The starting design is a 94-residue minibinder set against a PepSY domain-containing protein from Aquificaceae.

Target: MKVLVILLFASLSFAGSYHDCIRNAVAIERAIEVARDYVGKPFKVWIGQSKRTGECYWKVNGTEGYIILKAETGEIIKFYRNR

Starting binder: SLDIDKSKIKYVRVNVLVDEDRGIVTYTYDFLDKNVNLLKRAIVIDEIPPDLSDETIDRFILETLAEVFGIPPEKGVDLSKHHSGKDPFHIVLN

Co-folded model of the target and the binder:
Amino acid sequence: MKVLVILLFASLSFAGSYHDCIRNAVAIERAIEVARDYVGKPFKVWIGQSKRTGECYWKVNGTEGYIILKAETGEIIKFYRNR
Amino acid sequence: SLDIDKSKIKYVRVNVLVDEDRGIVTYTYDFLDKNVNLLKRAIVIDEIPPDLSDETIDRFILETLAEVFGIPPEKGVDLSKHHSGKDPFHIVLN
């Protein structure tokens, strides 16, 4: 087990980390629901991962702004309104 | 062409893979219902555009959705805003 895990990290160091972001994130509809009060009509939604810390975020563009949420909790990190 | 009920599509998940060695861009379009179930997958392969920018790629995605898949985006949508790099993303449909 440990030897196999080490080999996977050596060859696939960061591939599983983003996949883990997706798997552990709150549902996309929850992210959109939270975002709707801040960004107007959401039209683009994705998961970003910090290269520095590995932390995962839901990111949402809408007609009136942009918001970043913690992926695992839906907690608002920051938002920007167009205007 | 899509042979599914387009009114059931809630999201289009797009993954873009640039292969500079082969000179191609591969676009994977996942058509998802409101519960994020995969209704259909389509793969479009094209030459790398002369202007390989997020804006050019995103414009091609929207044009392909409208012209090939019959799913015109809402007016004024800018897919490149605040998104850079290679992360898959979801276009939210009405």

The binder's last strand pairs with a target strand, His90 bonding backbone to backbone with target Val45, and Val92 with target Phe43. Binder Tyr11 rests against the target's helical Ile28 and Ile32. A long binder loop runs from Glu74, salt-bridged to target Lys41, past target Lys44 and Trp46 to target Tyr18.

No experiment stands behind these structures or outcomes; all are computed. Every swap is in the binder, and each variant is compared with its parent, the best design so far.

Would Lys81Glu + His83Glu + Phe89Leu strengthen the grip on the target?

Prediction: No, it weakens it greatly, and no reliable placement emerges. In the parent, His83 and Phe89 both lie against target Lys44 and Trp46, so losing both rings may strip that patch. Lys81 bonds to target Asn61 through the backbone.

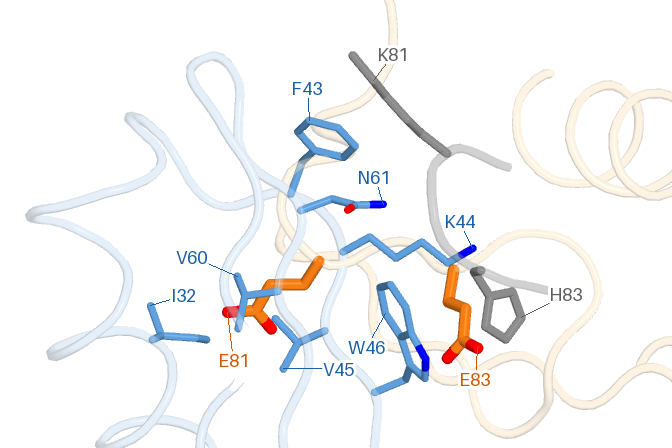
His83Glu and Lys81Glu overlaid on the parent's pose near target Lys44, Trp46 and Asn61, with old side chains gray, new ones orange and target residues blue. Only one of the repeated predictions is pictured each time, with dashes for its possible hydrogen bonds; the description keeps to bonds found in a majority of the models.

Claim: Asn15Asp + Asp87Glu + His90Phe binds better than the parent. Agree or disagree?

Prediction: Agree, and it becomes the parent. Phe90 gives up histidine's hydrogen bond to the target Val45 backbone but keeps the strand pairing and contact with target Ile28 and Val45, greasy neighbours that plausibly prefer a nonpolar ring. Glu87 still meets target Tyr18, and position 15 has no steady contact. Binder Lys81 gains a hydrogen bond to target Asn82, while Phe89 leaves target Trp46. No swap can claim sole credit.

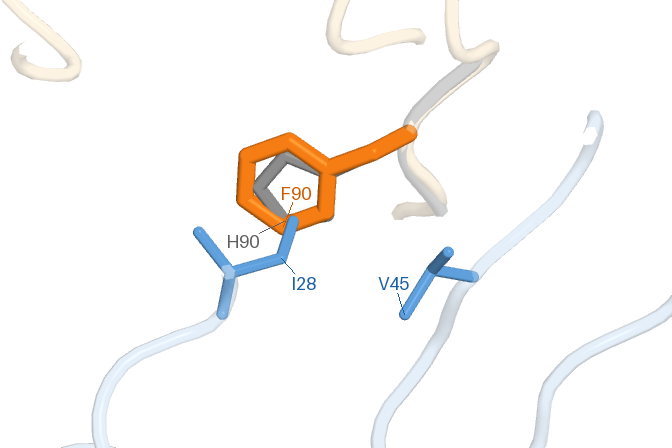
His90Phe beside target Ile28 and Val45.

Does Asp78His + Phe89Met + Phe90Trp bind less well than the parent?

Prediction: Yes, far less well, with no dependable pose. Tryptophan may be too bulky beside target Ile28 and Val45, and methionine removes the ring next to target Lys44. The parent's Asp78 only grazes target Phe43.

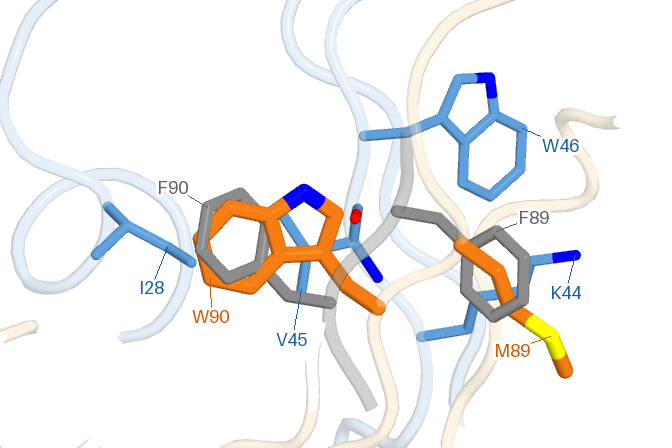
Phe90Trp and Phe89Met overlaid near target Ile28, Lys44, Val45 and Trp46.

Claim: Ile24Thr + Asp54Asn + Ser84Asp and the parent bind about equally. True or false?

Prediction: False; the variant binds better and becomes the parent. None of these positions steadily touches the target before or after. Binder Asn94 now leans on target Lys41, but the contacts leave the gain largely unexplained.

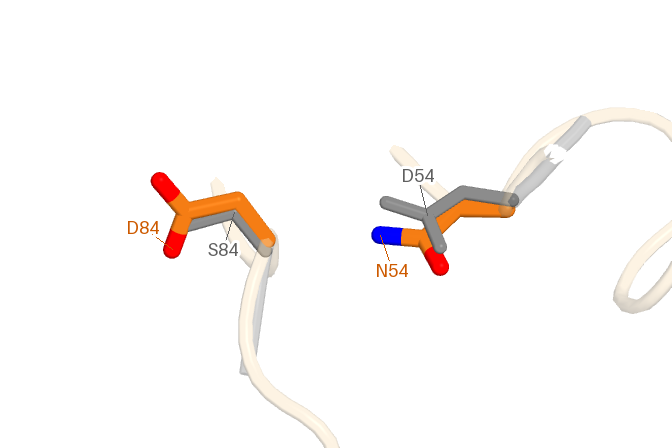
Ser84Asp and Asp54Asn, with no target residue near enough to draw.

Would Val36Leu + Gly85Phe + Lys86Ser tighten the binder's hold?

Prediction: No, it loosens it. Leu36 reaches target Ile28 more fully than valine, Phe85 brushes target Lys44, and position 86 stays out of contact. But the binder shifts, gaining contacts with target Ile6, Phe14 and Trp46 while Glu87 leaves target Tyr18 and Asn94 leaves target Lys41. Losing glycine's flexibility may reshape the loop.

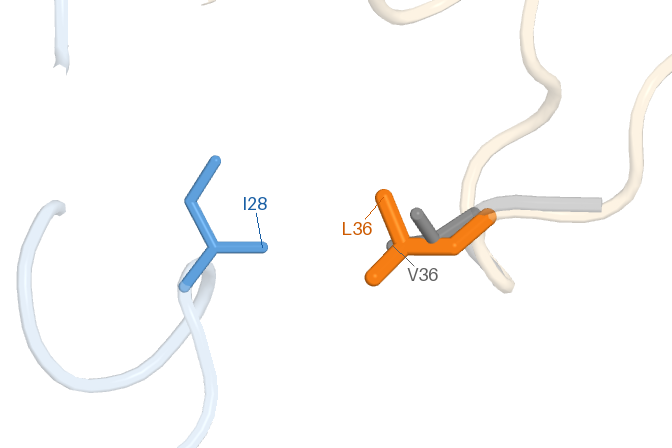
Val36Leu beside target Ile28, with the parent laid onto the new pose.

Claim: Glu74Trp + Glu87Gln + Phe90Tyr is a better binder than the parent. Agree or disagree?

Prediction: Disagree; it binds worse. Gln87 and Tyr90 keep their predecessors' contacts. Trp74 still touches target Lys41 but cannot form a salt bridge, and binder Asn94 slips off that lysine. The lost charge pair is a plausible cause.

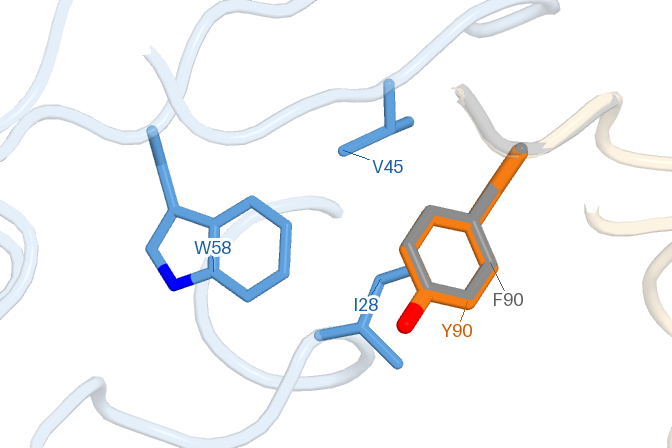
Phe90Tyr near target Ile28, Val45 and Trp58, with the parent laid onto the new pose.

Does Phe89Tyr + Phe90Met + Val92Tyr bind less well than the parent?

Prediction: Yes, much less well, and its placement is uncertain. All three swaps fall on the pairing strand. Val92 nestles among target Ile32, Pro42 and Phe43, where tyrosine may not fit, and Met90 removes the ring against target Ile28 and Val45.

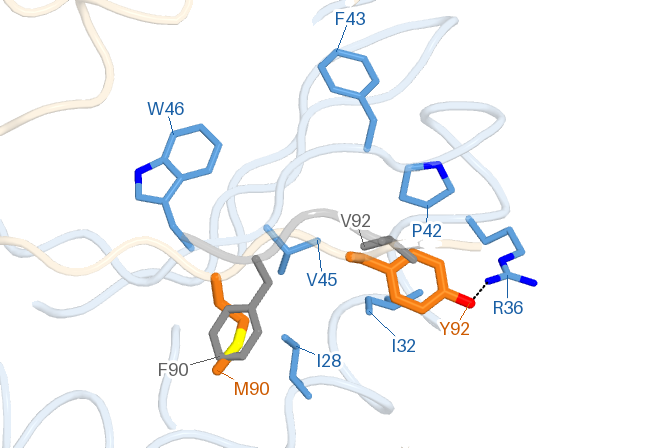
Val92Tyr and Phe90Met near target Ile28, Ile32, Pro42, Phe43 and Val45.

Claim: Asp58Gln + Val77Ala + Phe90Met binds about as well as the parent. True or false?

Prediction: False; it binds far worse, without a credible pose. Alanine offers target Phe43 less surface than valine, and flexible methionine may fill the Phe90 site poorly. Asp58 only skims target Lys44 in the parent.

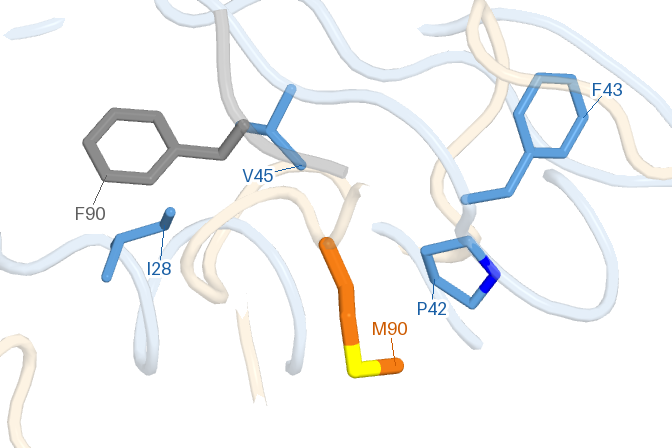
Phe90Met overlaid near target Ile28, Pro42, Phe43 and Val45.

Would Val36Phe + His83Asp + Glu87Val strengthen binding?

Prediction: No, it weakens it sharply. Asp83 trades histidine's hydrogen bond and contact with target Lys44 and Trp46 for a salt bridge to Lys44. Phe36 reaches target Ile28 and Glu29, and Val87 leaves target Tyr18. As the binder shifts, Asp84 gains a salt bridge to target Lys59, but Tyr11, Phe90 and Val92 lose packing against target Ile28, Val45 and Ile32, respectively. New charge pairs apparently cannot repay that nonpolar loss.

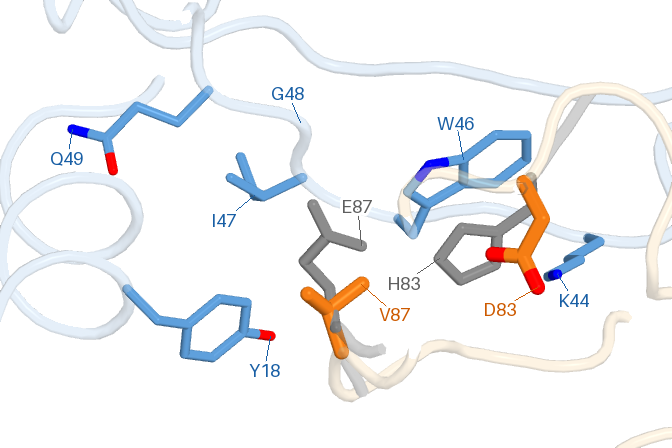
Glu87Val and His83Asp near target Tyr18, Lys44, Trp46 and Ile47.

Claim: Leu79Glu + His82Phe + Phe89Tyr outbinds the parent. Agree or disagree?

Prediction: Disagree; it binds much worse. Leu79 lies against target Phe43 and Lys44, with a backbone hydrogen bond to the latter, whereas Glu79 makes no steady contact. Phe82 moves from target Tyr66 to Lys44, and Tyr89 adds target Trp46. The binder shifts, and His83 loses its hydrogen bond to target Lys44. Charging a nonpolar anchor may dislodge the loop.

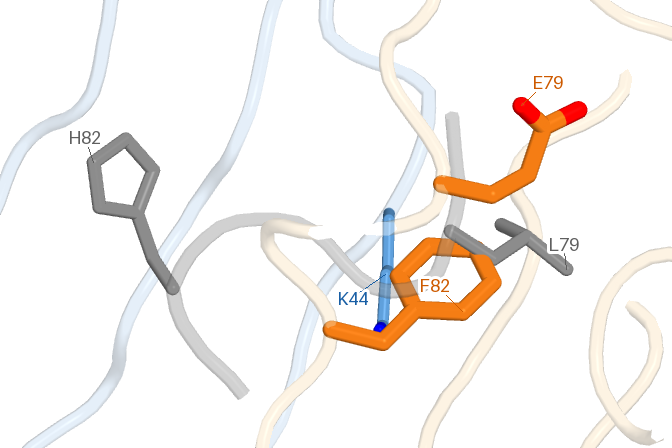
His82Phe and Leu79Glu with target Lys44, the parent laid onto the new pose.

Does Asp58Ser + Glu74Ala + Phe90His bind less well than the parent?

Prediction: Yes, far less well, and no trustworthy pose results. Alanine cannot form the salt bridge to target Lys41, and histidine returns a polar ring beside target Ile28 and Val45. The starting design docks with His90, so that swap alone is an unlikely explanation.

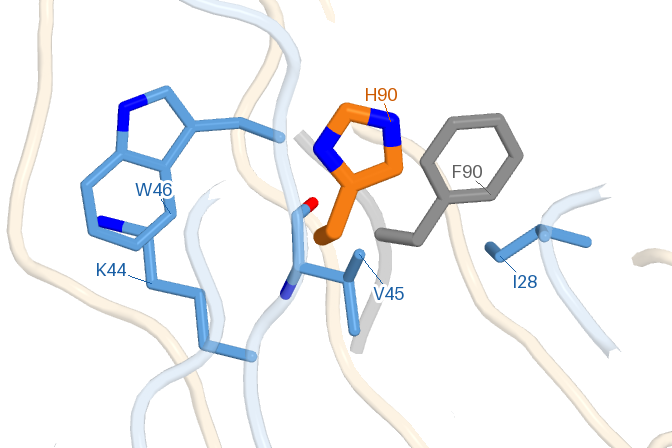
Phe90His overlaid near target Ile28, Lys44, Val45 and Trp46.

Claim: Asp78Glu + Leu79Ala + Phe90Leu and the parent bind about equally. True or false?

Prediction: False; the variant binds far worse and cannot be placed with confidence. Asp78 is marginal, but the other swaps shrink side chains that cover target Phe43 and Lys44 (position 79) and Ile28 and Val45 (position 90), probably leaving gaps.

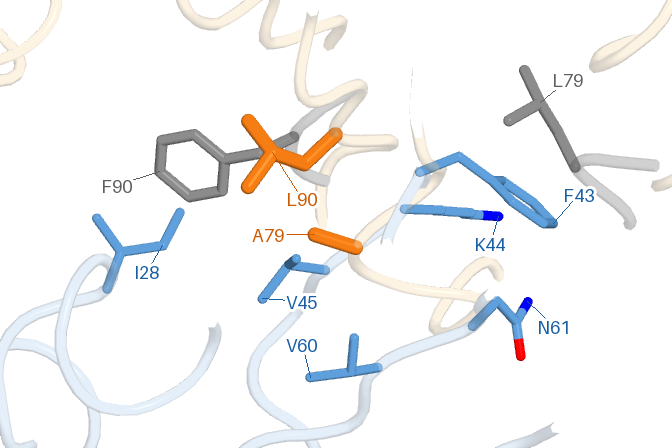
Phe90Leu and Leu79Ala overlaid near target Ile28, Phe43, Lys44 and Val45.

Would Lys81Phe + His82Met + Phe90Ile improve the grip?

Prediction: No, it weakens it greatly, leaving the pose unresolved. Phe81 puts a greasy ring where lysine's backbone bonds to target Asn61, and Met82 removes the ring against target Tyr66. Isoleucine suits strands but may not cover target Ile28 and Val45 as phenylalanine does.

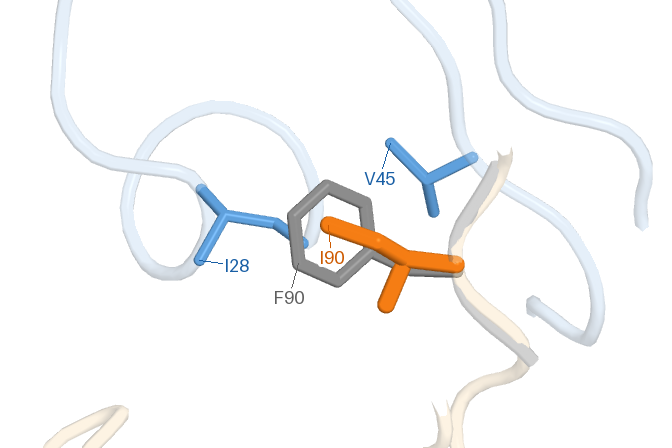
Phe90Ile overlaid beside target Ile28 and Val45.

Claim: Tyr11Phe + Asp58Ser + Val92Thr binds better than the parent. Agree or disagree?

Prediction: Disagree; it binds far worse, with no reliable docking. These modest swaps remove a hydroxyl near target Ile28 and Ile32 and add one among target Ile32, Pro42 and Phe43. Burying threonine's polar group could be costly, though the other swaps may contribute.

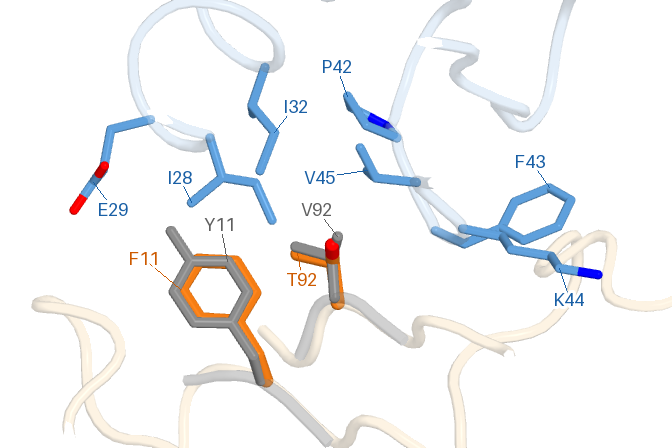
Val92Thr and Tyr11Phe overlaid near target Ile28, Ile32, Pro42 and Phe43.

Does Glu74Arg + Ile91Thr + Asn94Glu bind less well than the parent?

Prediction: Yes, much less well, and its position is in doubt. Arg74 likely turns attraction to target Lys41 into repulsion, and an acid at 94, which also adjoins that lysine, does not rescue it. Ile91 only brushes target Phe43 in the parent.

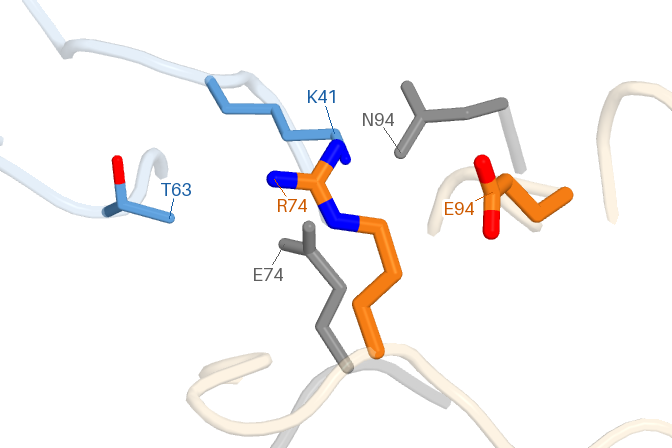
Glu74Arg and Asn94Glu overlaid near target Lys41 and Thr63.

Claim: Lys34Ala + Lys81Ala + Glu87Gln binds about as well as the parent. True or false?

Prediction: False; it binds worse. Position 34 still grazes target Glu29, Ala81 keeps the backbone bond to target Asn61, and Gln87 holds target Tyr18 while adding Trp46. The contacts do not explain the drop, though three charges disappear.

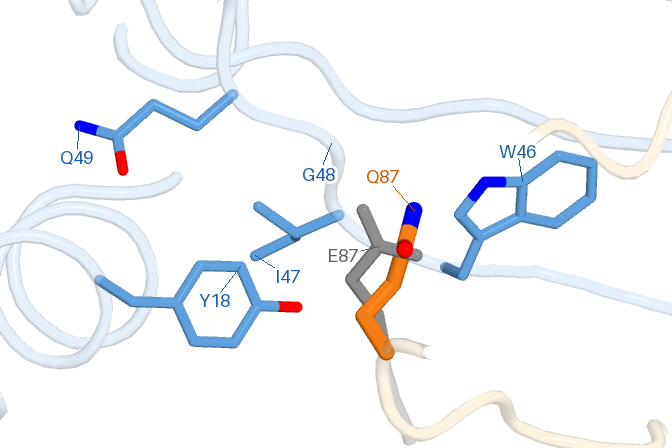
Glu87Gln near target Tyr18, Trp46 and Ile47.

Would Tyr11Asp + Asn35Asp + Phe89Leu strengthen the binder's hold?

Prediction: No, it weakens it severely, and no convincing pose forms. Aspartate puts a charge where Tyr11 covers target Ile28 and Ile32, probably a poor match, and Leu89 removes the ring beside target Lys44. Asn35 has no steady contact in the parent.

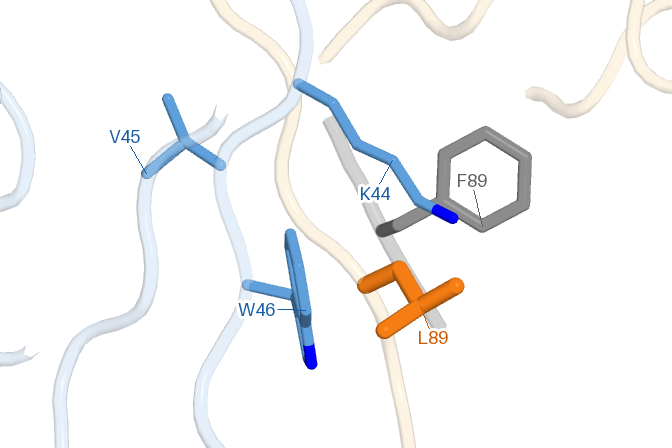
Phe89Leu near target Lys44, Val45 and Trp46.

The best design overall carries Asn15Asp + Asp87Glu + His90Phe and Ile24Thr + Asp54Asn + Ser84Asp. It is predicted to bind far better than the start, with a confidently modelled interface.

Final binder: SLDIDKSKIKYVRVDVLVDEDRGTVTYTYDFLDKNVNLLKRAIVIDEIPPDLSNETIDRFILETLAEVFGIPPEKGVDLSKHHDGKEPFFIVLN

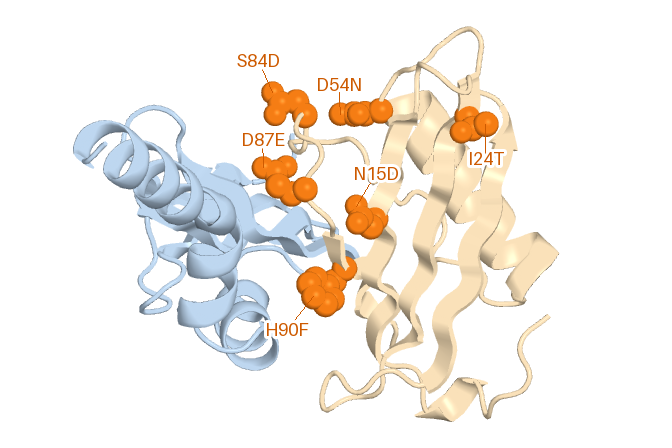
The final complex, target pale blue and binder pale orange, with side chains that differ from the start as orange spheres.

Since swaps always come in groups, preferences at single positions are inferences. The predictions favor a binder strand paired with target Phe43 and Val45, carrying phenylalanine at 90 and compact, nonpolar valine at 92, while binder Tyr11 covers target Ile28 and Ile32. Along the loop they favor an acid at binder position 74 for target Lys41, nonpolar Val77 and Leu79 for target Phe43, and the rings of binder His83 and Phe89 against target Lys44. They disfavor polar or charged groups on the nonpolar anchors, shrinking or enlarging those anchors, and adding contacts at the price of shifting the binder off its seat.